Designing a nanobody against a Sulfobacillus DUF86 protein

How can a binder cover an oily surface that is studded with charges? The target, a DUF86 domain-containing protein from Sulfobacillus (possibly one domain of it), presents a largely helical site where leucine, valine and methionine lie among acidic and basic side chains. Burying the nonpolar groups is generally favorable, but burying a charge without a partner is costly.

Target sequence: MMARPRAYLEQILQSLDRIASYAADGSRAFFESPLLQDGIVHNLELIGASVKELPADLLAGYPDIPWSSIARMRDRLAHHYLGLDLELVWEVVGHDLPPLKDAVVAMLRTMGQVPE

Starting nanobody: QVKLEESGGGSVQAGGSLRLSCAASGHTSNIRIMGWFRQVPGKEREGVARIRRSDGSAWYADSVRDRFTISQDNAKNTVYLQMNSLKLEDTAIYYCTLLERPPGEIFPVNQVWGQGTQVTVSS

All structures here are computed, and designs are judged better or worse by prediction, with no affinity measured. Residues are numbered sequentially along each chain, not by an antibody scheme.

At the start, the nanobody's CDR3 sets Ile106 and Phe107 against a nonpolar target patch that includes Ile70, Met73, Leu77 and Val92. Binder residues Arg50, Arg101 and Glu105 form salt bridges with the target's Glu87, Asp96 and Arg72, respectively. Each step changes the template, meaning the best nanobody so far.

Step 1. Problem: What do I33L, S57Y and F107L do together? Solution: The variant scores below the template. Ile33 in CDR1 rests on the target's Glu87, Ser57 in CDR2 has no stable partner, and Phe107 fills the nonpolar patch. The variant cannot be placed reliably, so the contacts do not reveal which change is responsible.

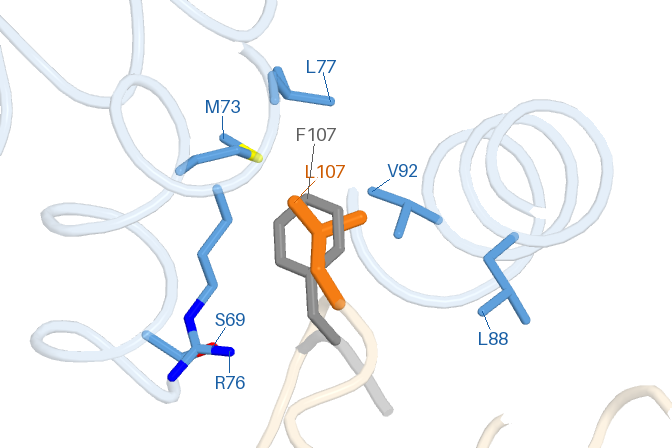
F107L beside target Met73, Arg76, Leu77 and Leu88, with the old side chain gray, the new one orange and the target's residues blue. The close-ups each come from a single predicted structure, whose polar contacts are dashed; the text follows the consensus of the predictions, so the two can differ.

Step 2. Problem: How does the nanobody fare with R50A and Q111G? Solution: The pair is predicted to destabilize the complex, and its binding geometry is uncertain. Alanine cannot reproduce the CDR2 salt bridge from Arg50 to the target's Glu87. That seems the likelier cost, since Gln111 in CDR3 only grazes target Leu84.

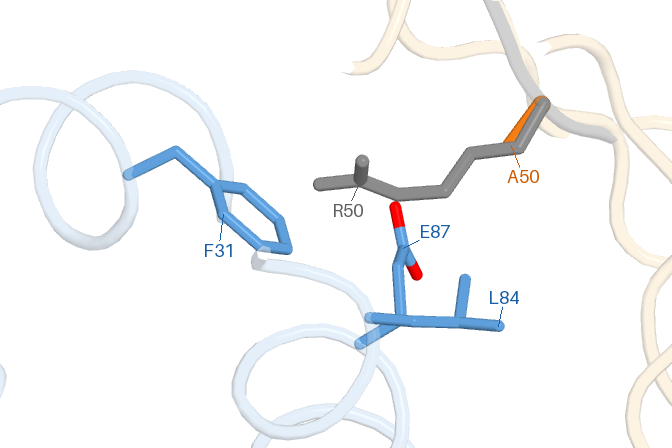
R50A, overlaid on the template's pose, near target Phe31, Leu84 and Glu87.

Step 3. Problem: What follows from R32L, R50D and F107L? Solution: Predicted affinity is lower, and no dependable binding mode emerges. Arg32 in CDR1 only brushes the target's Glu91, whereas Asp50 would put a negative charge where arginine pairs with target Glu87. Repulsion is plausible, though the other changes cannot be judged separately.

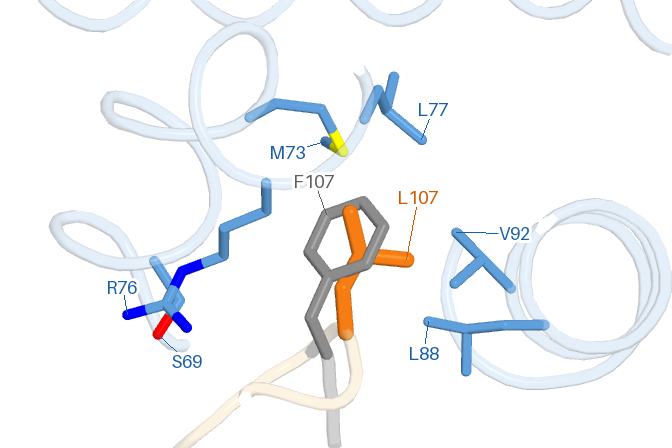
F107L among target Met73, Leu77, Leu88 and Val92.

Step 4. Problem: What is the effect of R50V, W59V and T97I? Solution: These changes are expected to hurt, and the model cannot settle on an arrangement. Trp59 in CDR2 and Thr97 in CDR3 make only glancing contact, with target Glu87 and Leu84 respectively. Valine at 50 offers Glu87 no countercharge, which may again matter.

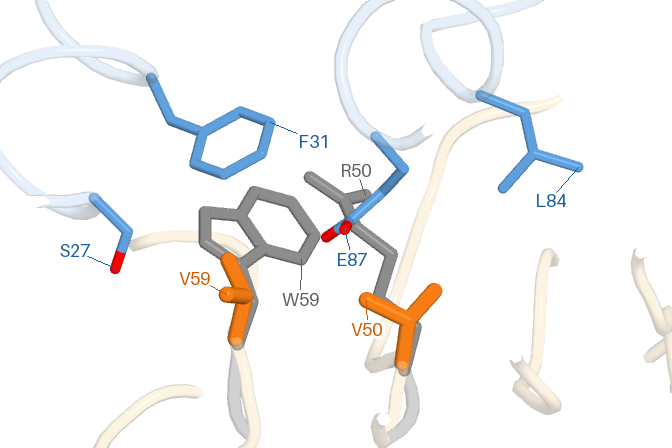
R50V and W59V, overlaid on the template's pose, near target Phe31, Leu84 and Glu87.

Step 5. Problem: How do R101N and G104A, both in CDR3, compare with the template? Solution: They score below it, with no trustworthy placement. Short, neutral asparagine cannot replace Arg101's salt bridge to target Asp96. Gly104 skims the target's Pro66 and Ser69, and alanine might also restrict the loop's backbone.

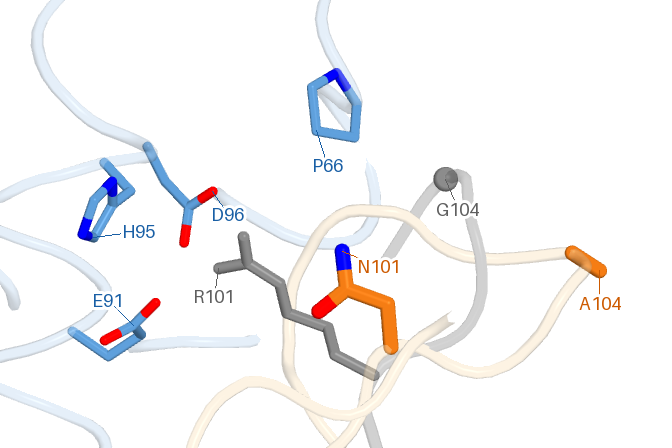
R101N and G104A with target Pro66, Glu91, His95 and Asp96.

Step 6. Problem: What happens with I33R, L99V and I106L? Solution: Predicted affinity falls, and the docking is unresolved. Ile33 and Leu99 lie against the target's Glu87 and Leu84. Ile106 nestles among target Ser69, Ile70, Val92 and Asp96, with a backbone hydrogen bond to Ser69. Leucine is similarly oily but branches differently, so shape may count here.

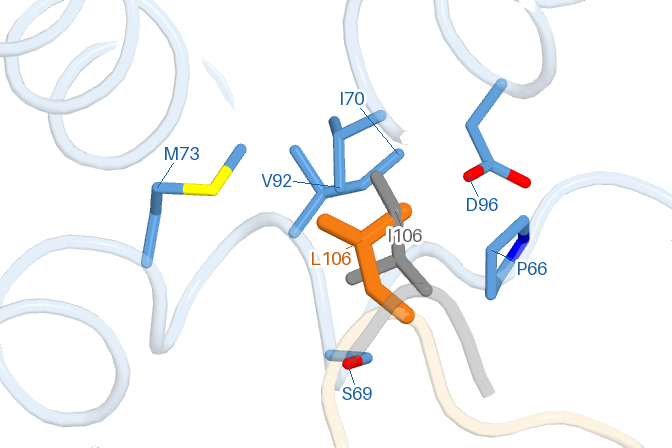
I106L near target Ser69, Ile70, Val92 and Asp96.

Step 7. Problem: Where do R32N, R50K and E105S leave the design? Solution: It scores below the template, without a convincing orientation. Lys50 keeps the positive charge but lacks arginine's broad hydrogen-bonding group. Serine at 105 gives up the salt bridge to target Arg72. Either could contribute, as could losing Arg32's light contact with target Glu91.

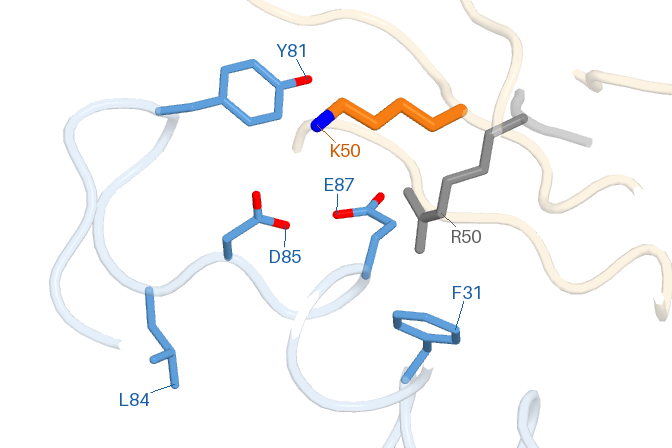
R50K near target Leu84, Asp85 and Glu87.

Step 8. Problem: What comes of G104D, I106L and Q111E? Solution: The combination is predicted to destabilize the complex, whose structure is left in doubt. Two acids enter CDR3 at positions that hardly meet the target, while the well-packed Ile106 changes shape. Step 6 shares I106L, which casts suspicion on it without isolating it.

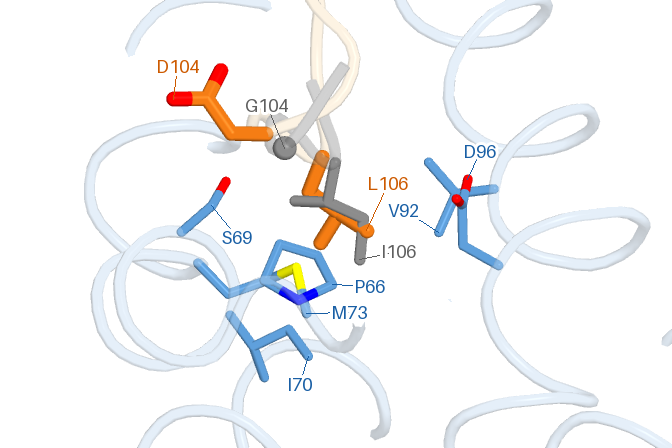
I106L and G104D near target Pro66, Ser69, Ile70 and Asp96.

Step 9. Problem: How does the design respond to R52L, S57Y and P102I? Solution: It scores above the template and replaces it. Arg52 in CDR2 only skirted the target's Trp90 and Glu91, but Leu52 packs against Phe31, Glu87 and Trp90. Tyr57 reaches Phe31 too, while position 102 still has no lasting contact. The binder's Ser54 and Asp55 gain hydrogen bonds to target Glu91 and Ser27. Covering aromatic surface probably drives the gain, and S57Y, also present in step 1, is evidently acceptable in this company.

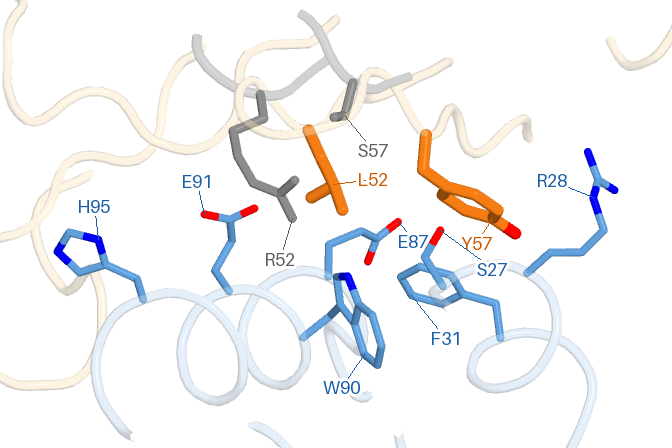
R52L and S57Y with target Ser27, Phe31, Glu87 and Trp90.

Step 10. Problem: What do R32Y and F107L bring? Solution: Predicted affinity is higher, and both are kept. Tyr32 retains contact with the target's Glu91 and trades a hydrogen bond to His95 for packing on Leu88. Leu107 holds most of phenylalanine's contacts but loses target Val92. The binder's Arg101 moves its salt bridge from Asp96 to Glu91, and Ser54 loses its hydrogen bond. Given steps 1 and 3, the value of Leu107 may depend on its neighbors, or tyrosine may supply the gain.

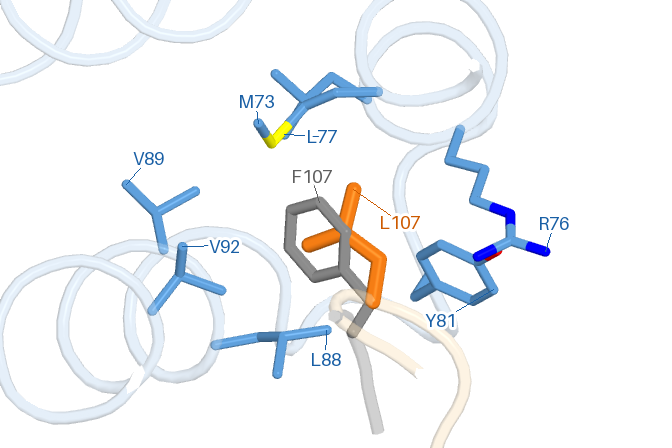
F107L among target Met73, Arg76, Leu77 and Leu88.

Step 11. Problem: What is predicted for R101K, G104R and L107Y? Solution: The variant scores far below the template and finds no reliable fit. Arg101 now engages both Glu91 and His95 of the target, which lysine may not manage. Tyr107 would bring a hydroxyl into the oily patch, and Arg104 adds bulk near target Pro66. Any of these could be costly.

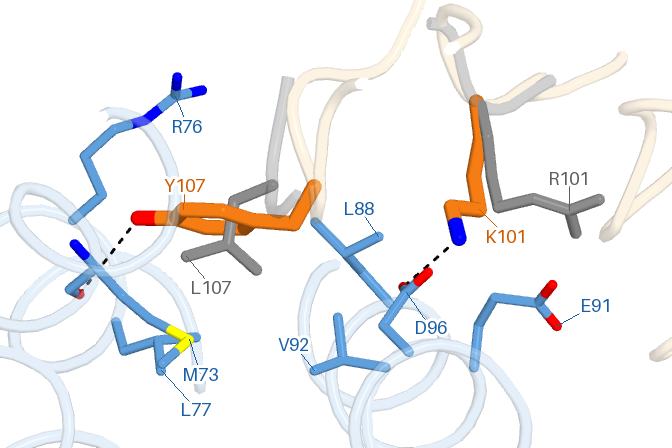
L107Y and R101K with target Met73, Leu77, Glu91 and Asp96.

Step 12. Problem: What results from R50M, R101Q and I106T? Solution: They are expected to hurt greatly, and the modelled complex is too uncertain to interpret. Neutral replacements forfeit the salt bridges to target Glu87 and Glu91. Threonine keeps isoleucine's branching but is smaller and polar, probably a poor match for target Ile70 and Val92.

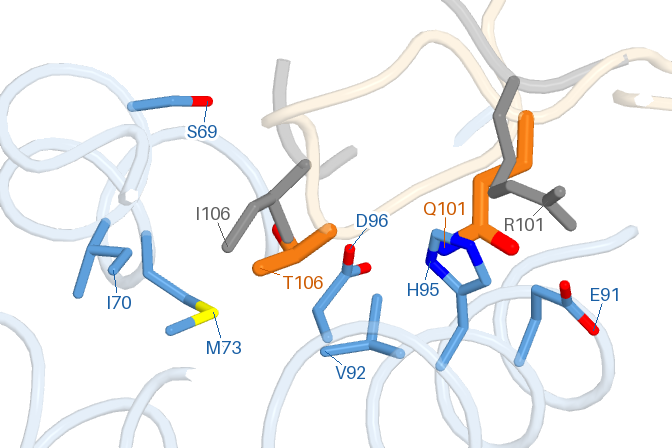
I106T and R101Q, overlaid on the template's pose, near target Ile70, Glu91, Val92 and His95.

Step 13. Problem: What does P108K do alone? Solution: It is predicted to stabilize the complex and joins the template. Like proline, Lys108 lies against the target's Arg76, though it now brings two positive charges close. Meanwhile, the binder's Ile106 gains a backbone hydrogen bond to Arg76, and Leu107 reaches target Val89 and Val92. Removing proline's constraint may let CDR3 seat better, outweighing the repulsion.

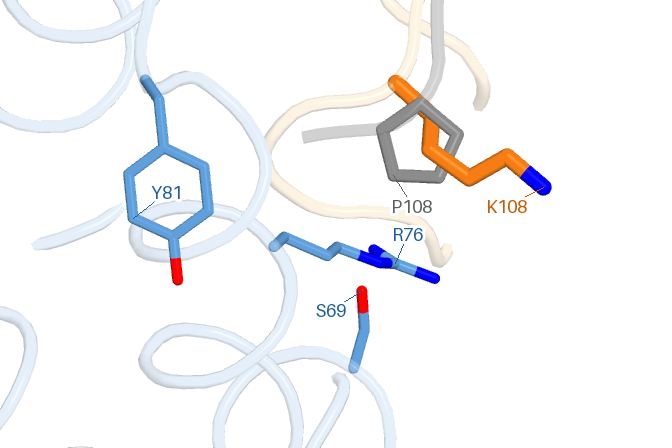
P108K beside target Ser69, Arg76 and Tyr81.

Step 14. Problem: What is the result of L99K, V109E and N110R in CDR3? Solution: The trio is expected to help and is carried forward. Leu99 has by now no persistent partner, whereas Lys99 forms a salt bridge with target Asp85. Glu109 keeps valine's contact with target Leu88 but sits near the like-charged Asp85, and position 110 stays unengaged. The new bridge is the likeliest benefit, although it is not tested alone.

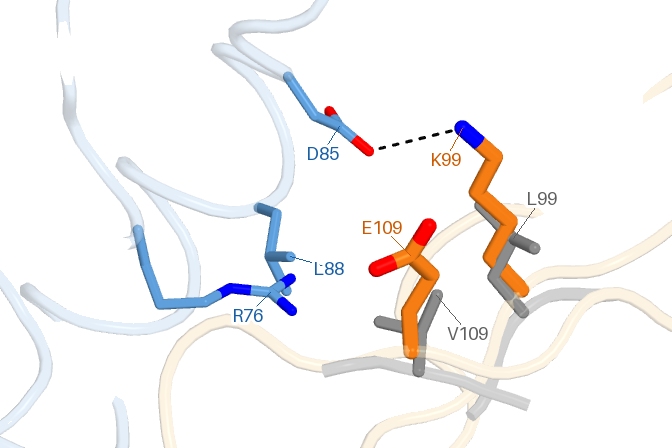
V109E and L99K with target Arg76, Asp85 and Leu88.

Step 15. Problem: How do L52S, D55E and I106K affect the design? Solution: Predicted affinity is far lower, with no credible docking. Serine offers little to cover target Phe31, and glutamate lengthens the side chain that hydrogen-bonds to target Ser27. Lys106 would carry a charge in among the target's Ile70, Met73 and Val92, a cost that nearby Asp96 may not repay.

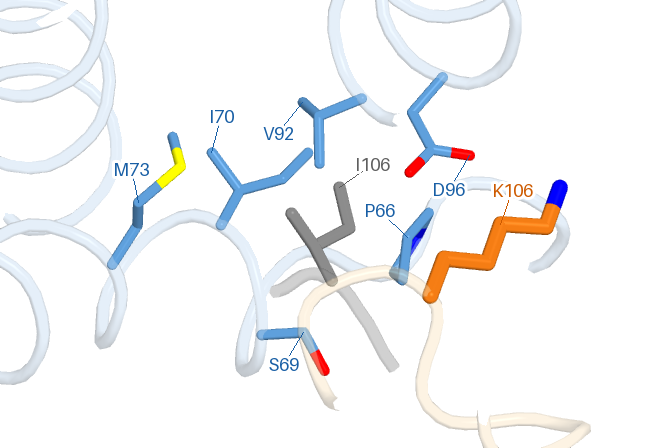
I106K near target Ile70, Met73, Val92 and Asp96.

Step 16. Problem: What do Y32R and K108P do to the template? Solution: These reversions score far below it. Arg32 still meets target Leu88 and Glu91 but lacks tyrosine's contact with Glu87, and Pro108 still touches Arg76. The binder's Arg101 swings from Glu91 back to Asp96, Leu107 loses target Val89, and Ser54 regains its hydrogen bond. Step 13 suggests that proline accounts for part of the drop.

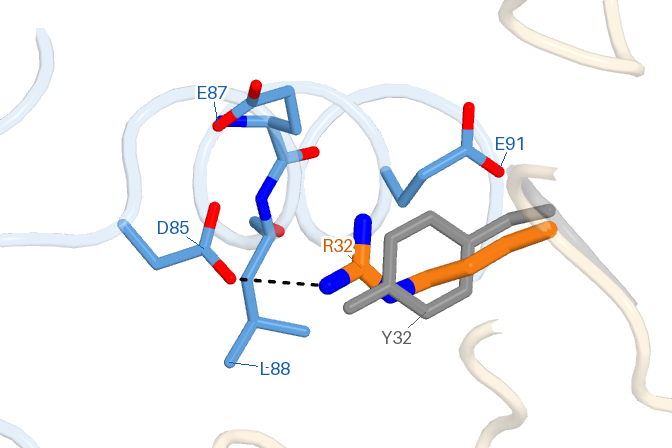
Y32R near target Glu87, Leu88 and Glu91.

The best design comes from step 14. It scores far above the start, has a confidently predicted interface, and carries R32Y, R52L, S57Y, L99K, P102I, F107L, P108K, V109E and N110R.

Final nanobody: QVKLEESGGGSVQAGGSLRLSCAASGHTSNIYIMGWFRQVPGKEREGVARILRSDGYAWYADSVRDRFTISQDNAKNTVYLQMNSLKLEDTAIYYCTLKERIPGEILKERQVWGQGTQVTVSS

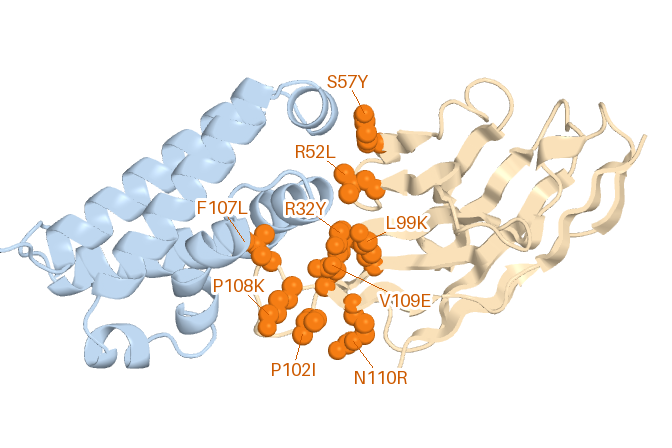
The whole final complex, with the target pale blue, the binder pale orange and side chains that differ from the start as orange spheres.

What does this target want from a binder? The predictions favor a nonpolar CDR3 tip, with Ile106 and Leu107 covering the target's Ile70, Met73, Leu77, Val89 and Val92, and with lysine rather than proline at 108. They favor further packing from the binder's Leu52 and Tyr57 on target Phe31, and from Tyr32 on target Glu87, Leu88 and Glu91. Around these they favor complementary charges, pairing the binder's Arg50, Lys99, Arg101 and Glu105 with the target's Glu87, Asp85, Glu91 and Arg72, respectively.

They argue against polar or charged groups at the tip and against replacing Arg50, Arg101 or Ile106, even with close relatives. Those replacements always come with other changes, so the case against each remains an inference.